The target was a DUF4398 domain-containing protein from Nitrospira sp., possibly a single domain of the full protein, with this sequence: MNGEEVVVQAFEHAVKMARDVTRPAYESLQWAAKAEAYAFALCQYSRDLTGPGGFMFWHEQALSAYRLGRQQLTELRKEYKEVG

The site considered here was a mostly helical surface that mixed aliphatic and aromatic side chains with charged ones. The starting binder was a 94-residue helical minibinder: MKEFAKRISELFRKLFSTINKFYAVVDDDPDADFDELEEQAEEAKDEFEEIKAELKKRLKNSDDDDEKEELEAMIDFVKELIEEAEDFLEEIND

Structure prediction before any mutation:
């Protein structure tokens, strides 16, 4: 397994972890941040911007995972304020 | 096109680092001073708006269908990042 393949596996794992709704939402943000860091590293190996392995391919997945985690935290803060 | 991608990636990381710092503190110290984080998010949003305008200008002047498709995808992605920054700015001021 070469270095790029290792980073792809790490990215895929981070996205999976960030999307795991059974985990605390703050962990989802930490995993999504790792996914973006891996996406940035992967973009250094590719010349394509929108094709498979390009900038958009990696970063759209990282953004989607991050938004899910942030939305969960926002909902938790709203729910806490309404109860308290 | 590579220059846009690099700028977007750096700003993506900057914005989400700012948001992560907010959530790392807000539950333990809701009265903390978040002015610096708010300013950073506003800067990131403004820079994304500039990038979006530059991409739209290049899209208007492009006669290459493959380039147009890339520009449209990048514009859509930048719009999503602007929305994320706007949602955060609304929350931090709430």
């Amino acid at each position: 397994m070469n270095g790029e393949e290792v980073v792809v596996q790490a990215f895929e794992h981070a996205v999976k972890m960030a999307r795991d709704v059974t985990r605390p939402a703050y962990e989802s943000l930490q995993w999504a941040a790792k996914a973006e860091a891996y996406a940035f590293a992967l973009c250094q190996y590719s010349r394509d911007l929108t094709g498979p392995g390009g900038f958009m391919f990696w970063h759209e997945q990282a953004l989607s995972a991050y938004r899910l985690g942030r939305q969960q935290l926002t909902e938790l803060r709203k729910e806490y304020k309404e109860v308290g | 096109m590579k220059e846009f991608a690099k700028r977007i990636s750096e700003l993506f990381r900057k914005l989400f680092s700012t948001i992560n710092k907010f959530y790392a503190v807000v539950d333990d110290d809701p009265d903390a001073d978040f002015d610096e984080l708010e300013e950073q998010a506003e800067e990131a949003k403004d820079e994304f708006e500039e990038i979006k305008a530059e991409l739209k200008k290049r899209l208007k002047n492009s006669d290459d269908d493959d380039e147009k498709e890339e520009l449209e995808a990048m514009i859509d992605f930048v719009k999503e990042l602007i929305e994320e920054a706007e949602d955060f700015l609304e929350e931090i001021n709430d």

All structures, and all verdicts of stronger, weaker or unchanged binding, came from computation rather than measurement. Each design introduced swaps into the best binder so far, called the template, and replaced it only if predicted to bind better.

The Ile8Trp swap in binder helix 1 left predicted binding about the same. Neither version could be placed reliably on the target, so no contacts could be assigned to the larger side chain.

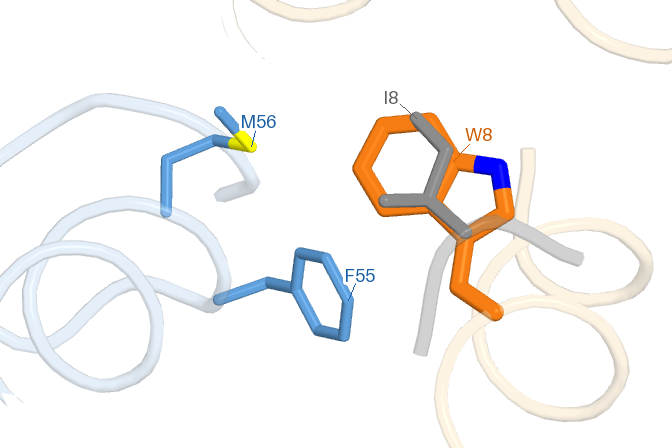
Ile8Trp is shown with target Phe55 and Met56, with the old side chain gray, the new one orange and target residues blue. Dashes in these pictures mark polar contacts in a single prediction; only those that persist from model to model count as bonds in the text.

Combining Glu80Ile and Asp87Lys in helix 3 was computed to be neutral. The helix became less acidic, but the binding geometry remained undefined.

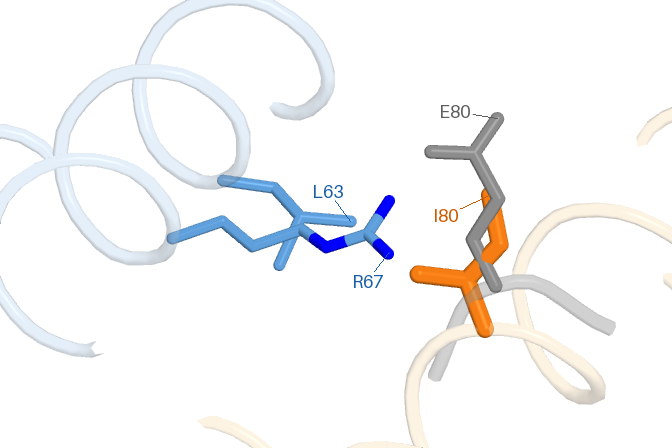
Glu80Ile is shown with target Leu63 and Arg67.

With Lys2Arg, near the start of helix 1, the modelled interaction was essentially unchanged. The swap conserved the positive charge, and the binder's placement stayed uncertain.

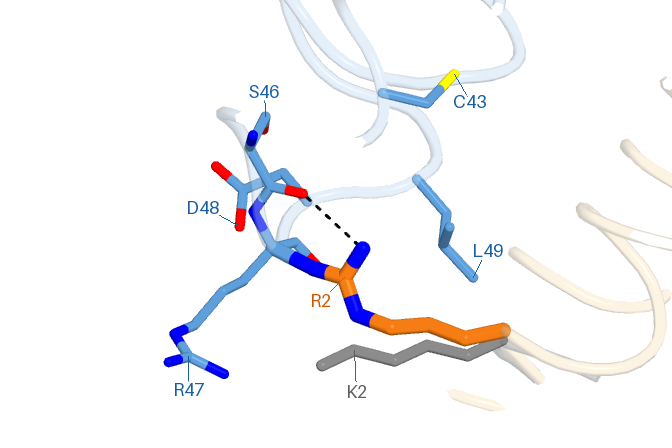
Lys2Arg appears with target Cys43 and Ser46 through Leu49.

The design carrying Ala73Val and Glu84Ile was predicted to bind worse. Both swaps made helix 3 more hydrophobic, but there was no dependable complex from which to explain the decline.

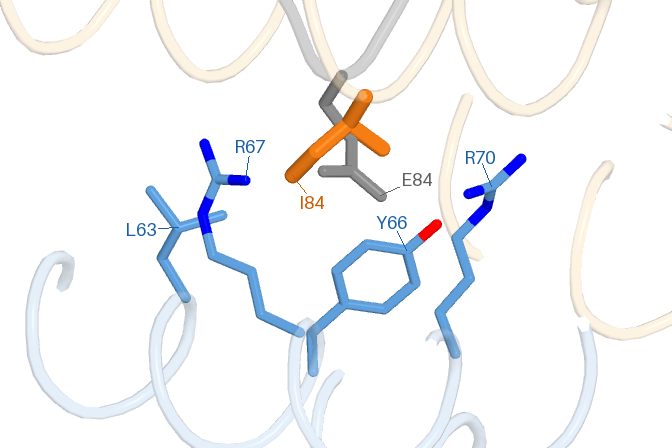
Glu84Ile is drawn with target Leu63, Tyr66, Arg67 and Arg70.

Glu70Ala with Glu84Arg gave a poorer predicted binder. Helix 3 lost acidic groups and gained a basic one, which might have suited the target's arginines less well, although the binder's orientation was unresolved.

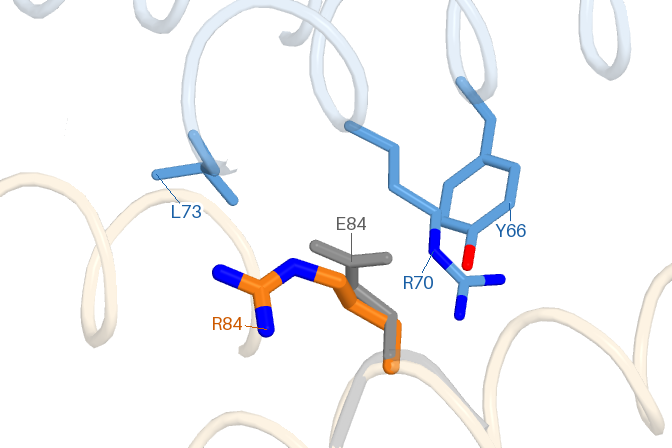
Glu84Arg is shown with target Tyr66, Arg70 and Leu73, with the old binder laid onto the new pose.

Pairing Glu80Lys with Glu84Trp in helix 3 was computed to be unfavorable. Again there were no trustworthy contacts to interpret. Each decline so far had involved losing binder Glu84, though always alongside another swap, and the starting sequence remained the template.

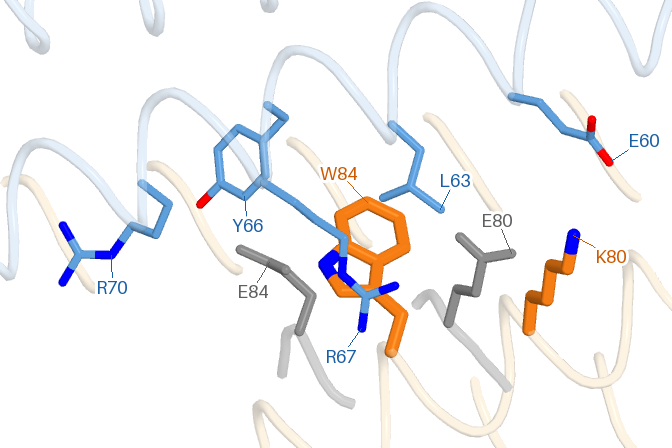
Glu84Trp and Glu80Lys appear with target Glu60, Leu63, Tyr66, Arg67 and Arg70.

Phe16Met in helix 1 made the modelled interaction stronger. A well-defined complex emerged, with the methionine lying against target Ala32's neighbour Ala33 and against target Glu36 and Tyr66. A flexible, unbranched side chain probably fitted this spot more easily than a rigid ring. This design became the template.

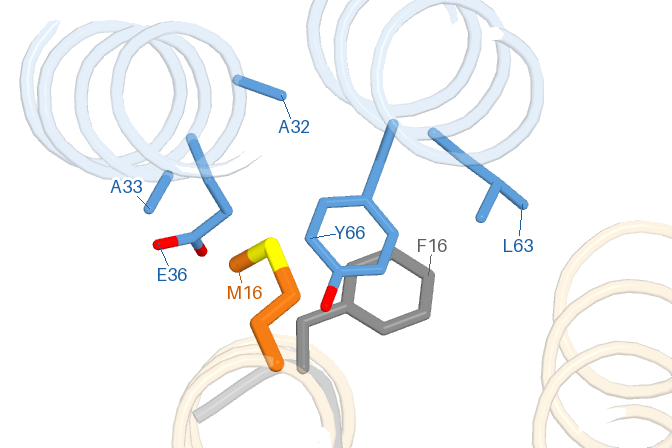
Phe16Met is shown with target Ala32, Ala33, Glu36, Leu63 and Tyr66.

With Ala24Lys in helix 1 and Phe77Ala in helix 3, the modelled interface improved greatly. Binder Ala24 had lacked a steady partner, whereas the lysine reached target Tyr26. Binder Phe77 had contacted target Phe55, Met56, His59, Glu60 and Leu63, of which the alanine kept only Met56. Removing the ring may have let the helices settle better, although the swaps were not separated. Elsewhere, binder Lys2 gained hydrogen bonds to the target backbone at Cys43 and Ser46, while binder Ser9 and Arg13 lost a hydrogen bond and a salt bridge, respectively, to target Glu36. Both swaps were carried forward.

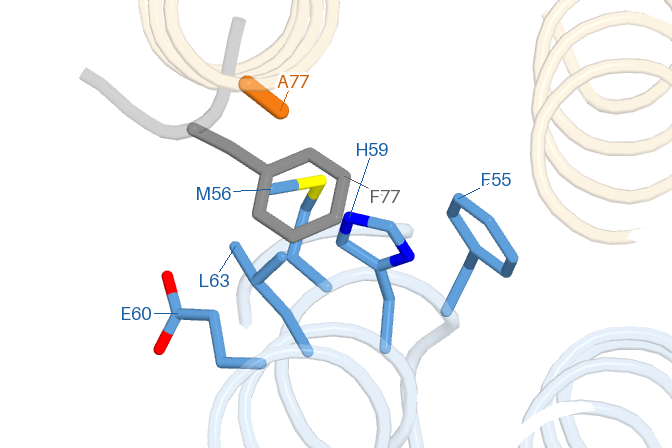
Phe77Ala is drawn with target Phe55, Met56, His59, Glu60 and Leu63.

The design with Met1Phe and Phe12Asn was predicted to bind far worse. The binder's terminal Met1 had touched target Leu49, and its Phe12 in helix 1 had nestled among target Glu36, His59, Leu63 and Tyr66. Afterward the binder had no reliable placement, plausibly because a small polar amide could not replace the ring's packing.

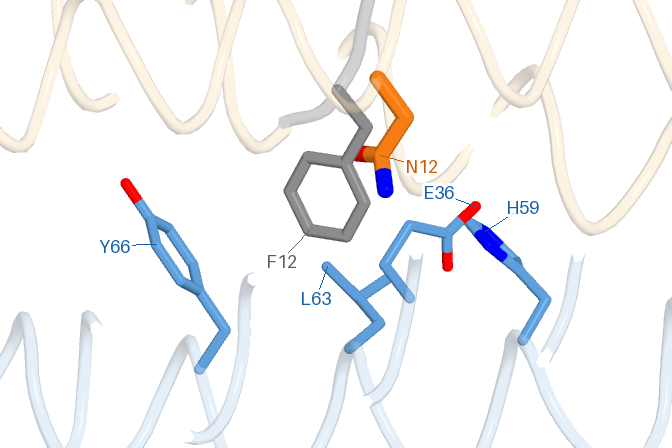
Phe12Asn appears with target Glu36, His59, Leu63 and Tyr66.

Arg13Ile and Asn20Phe, both in helix 1, produced a better predicted binder. The isoleucine covered target Ala33, Glu36 and Ala37, as the arginine had, while the phenylalanine extended the asparagine's contact with target Leu29 to Tyr26 and Gln30. Nonpolar side chains seemed to suit this partly hydrophobic stretch. Binder Ser9 also recovered its hydrogen bond to the target Glu36 side chain, and binder Glu80 formed a salt bridge with target Arg67. The pair entered the template.

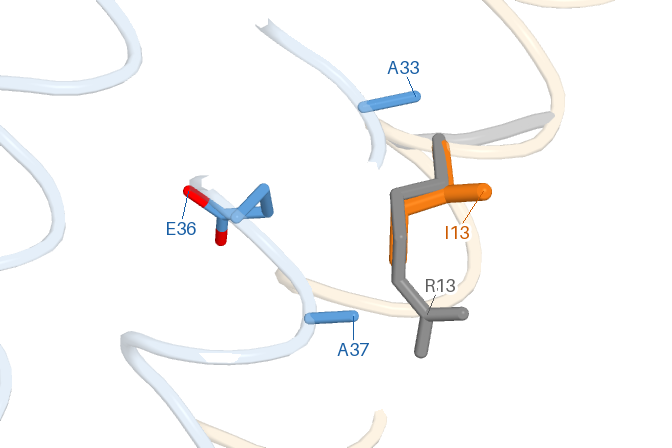
Arg13Ile is shown with target Ala33, Glu36 and Ala37.

Lys2Met in helix 1 together with Met74Leu in helix 3 was computed to be favorable. Binder position 2 gave up its hydrogen bonds to the target backbone but now rested against target Gln44 as well as Cys43. Binder position 74 kept its contact with target Leu49 and added Phe55. The broader packing apparently outweighed the lost hydrogen bonds, and both swaps were retained.

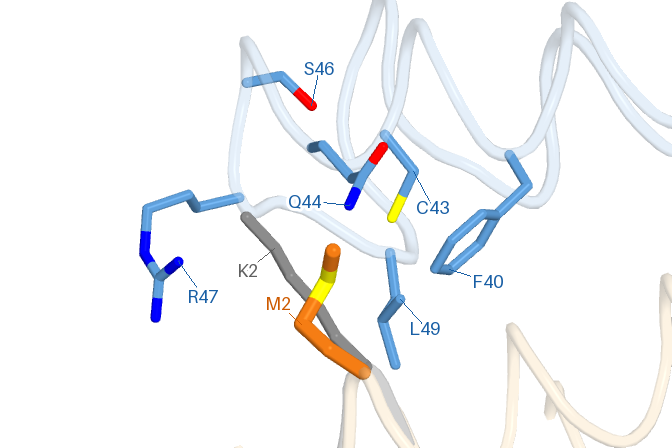
Lys2Met is drawn with target Phe40, Cys43, Gln44, Ser46, Arg47 and Leu49.

After Leu81Glu and Glu84Asp in helix 3, the modelled interface deteriorated sharply. Binder Leu81 had only grazed target His59 and Leu63, and the glutamate hydrogen-bonded to that histidine. The shorter binder Asp84 preserved the salt bridge with target Arg67 but lost the hydrogen bond to target Tyr66. Either the reduced reach or the cost of partly burying a new charge could have been responsible.

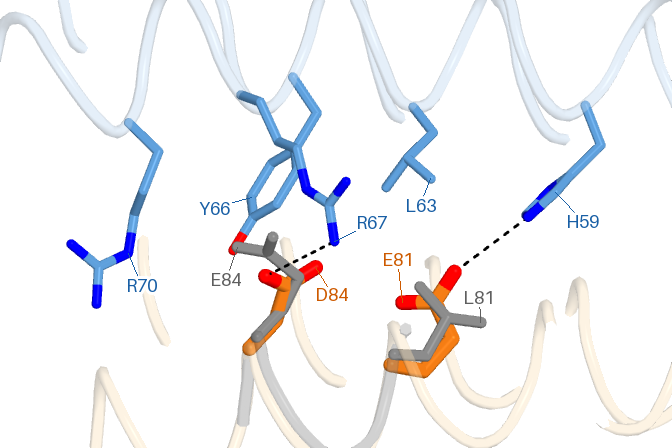
Glu84Asp and Leu81Glu appear with target His59, Leu63, Tyr66, Arg67 and Arg70.

Leu74Ile with Glu91Lys, also in helix 3, made the modelled interaction much weaker. Binder Glu91 had formed salt bridges with target Arg70 and Arg77 and a hydrogen bond to target Thr74, whereas the lysine kept only a backbone hydrogen bond to that Arg77. The isoleucine stayed on target Leu49 but traded Phe55 for Met56. Charge reversal beside the arginines seemed the likelier cause.

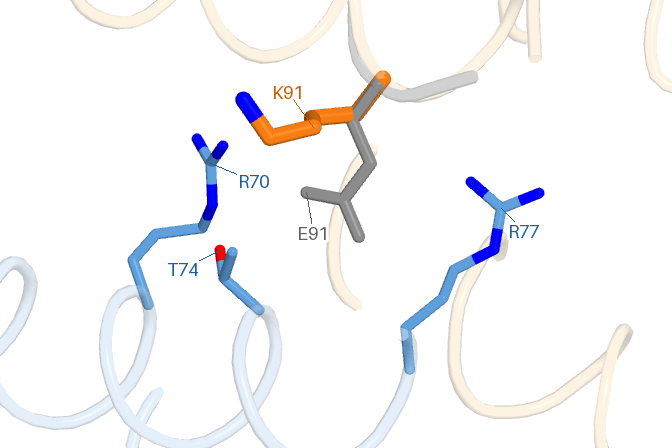
Glu91Lys is shown with target Arg70, Thr74 and Arg77.

Ile13Arg and Met16Phe, which restored starting residues in helix 1, gave a far poorer predicted binder. The arginine met the same target residues as the isoleucine, but the phenylalanine lost the methionine's contacts with target Ala32 and Ala33, keeping only Tyr66. Polar links from binder Ser9 to target Glu36 and from binder Glu80 to target Arg67 also disappeared, consistent with the ring disturbing the wider fit.

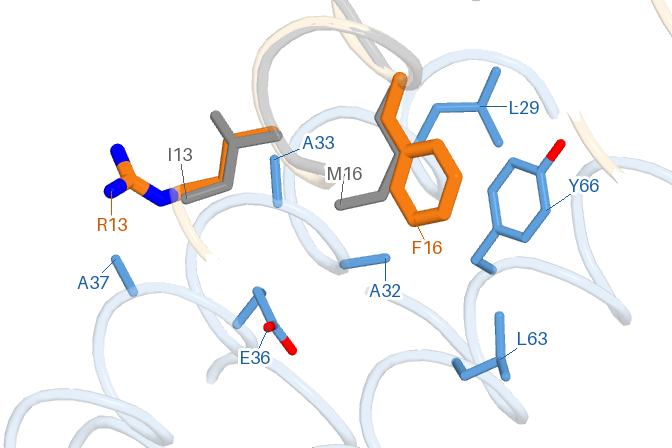
Met16Phe and Ile13Arg are drawn with target residues including Ala32, Ala33, Glu36, Ala37 and Tyr66.

The design with Met2Ser and Lys24Ala, at opposite ends of helix 1, was predicted to bind worse. The serine lost hold of target Cys43 and Gln44 and merely brushed Phe40, while the alanine no longer reached target Tyr26. The side chains were probably too short, though their separate effects were unknown.

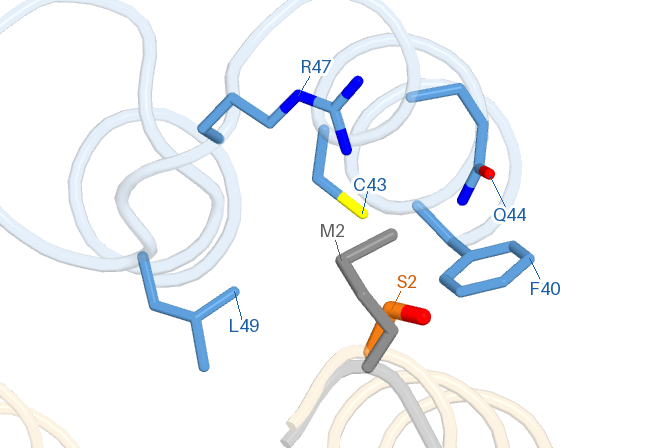
Met2Ser appears with target Phe40, Cys43, Gln44, Arg47 and Leu49.

Glu47Gly in helix 2 and Glu70Gln in helix 3 made little difference to predicted binding. Binder position 47 had no steady target contact in either form. The glutamine removed a like charge near target Asp48 and touched target Thr50 as well as Leu49, but the pair brought no net benefit and was not adopted.

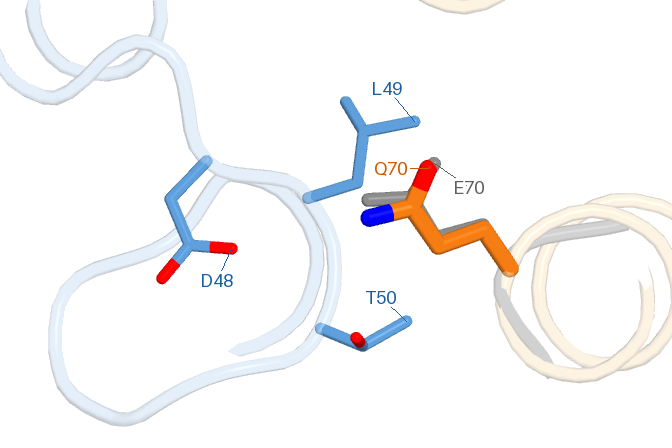
Glu70Gln is shown with target Asp48, Leu49 and Thr50.

Phe12Pro was computed to be strongly unfavorable. The ring that had sat among target Glu36, His59, Leu63 and Tyr66 was gone, and the complex was no longer well defined. Proline lacks a backbone amide hydrogen, so it may also have disrupted helix 1.

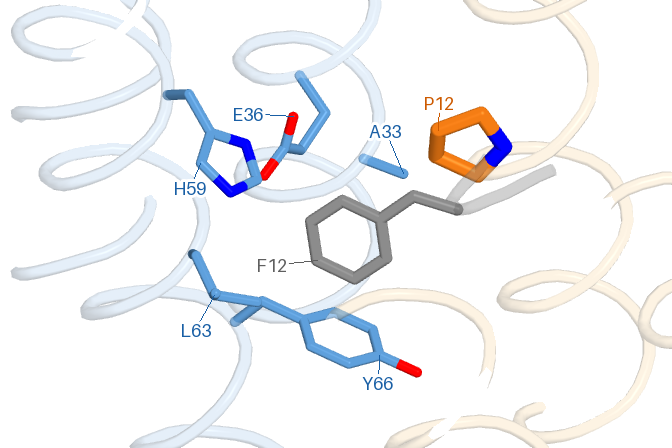
Phe12Pro is drawn with target Ala33, Glu36, His59, Leu63 and Tyr66.

With Tyr23Gln in helix 1 and Leu81Met in helix 3, the modelled interface deteriorated markedly. Binder Tyr23 had hydrogen-bonded to target Arg70 and Thr74 and leaned against target Leu73 and Arg77, while the glutamine touched only that leucine. The methionine engaged target His59 and Leu63 more fully than its predecessor, which apparently failed to compensate and may itself have crowded the interface.

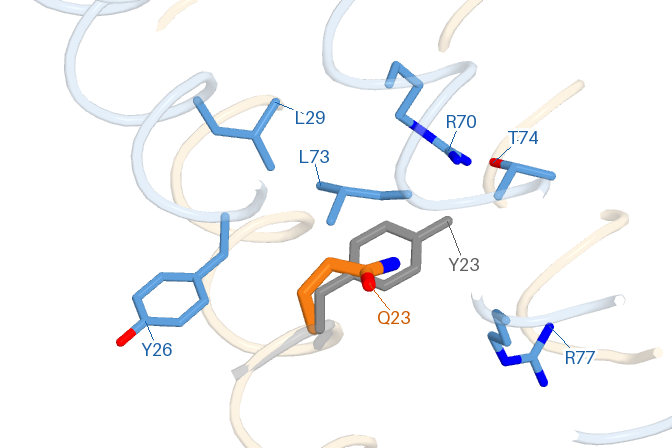
Tyr23Gln appears with target Tyr26, Leu29, Arg70, Leu73, Thr74 and Arg77.

The best design overall carried Lys2Met, Arg13Ile, Phe16Met, Asn20Phe, Ala24Lys, Met74Leu and Phe77Ala. It had a confidently modelled interface and was predicted to bind far better than the starting binder. Its sequence was: MMEFAKRISELFIKLMSTIFKFYKVVDDDPDADFDELEEQAEEAKDEFEEIKAELKKRLKNSDDDDEKEELEALIDAVKELIEEAEDFLEEIND

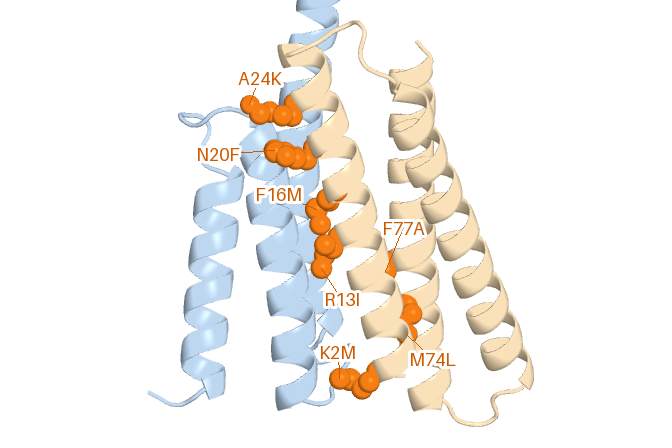
The whole final complex is shown with the target pale blue, the binder pale orange and side chains that differ from the start as orange spheres.

The predictions favored a binder that laid helices 1 and 3 across the target with largely nonpolar packing. Binder position 12 called for an aromatic ring beside target His59, Leu63 and Tyr66, and binder position 16 for a flexible methionine, the only improving swap tested alone. Paired swaps supported hydrophobic side chains at binder positions 2, 13, 20 and 74, a long one at 24 and a small one at 77. Toward the target's arginine-rich stretch, the models favored polar anchors: binder Tyr23 and Glu91 at target Arg70, Thr74 and Arg77, and binder Glu84 at target Tyr66 and Arg67.

Within the binder, the predictions argued against proline at position 12 and phenylalanine at 16. With the weaker certainty of paired swaps, they also disfavored a small polar residue at 12, shortening 2 and 24, losing the tyrosine at 23, replacing Leu81 or Glu84, and placing a positive charge at 91.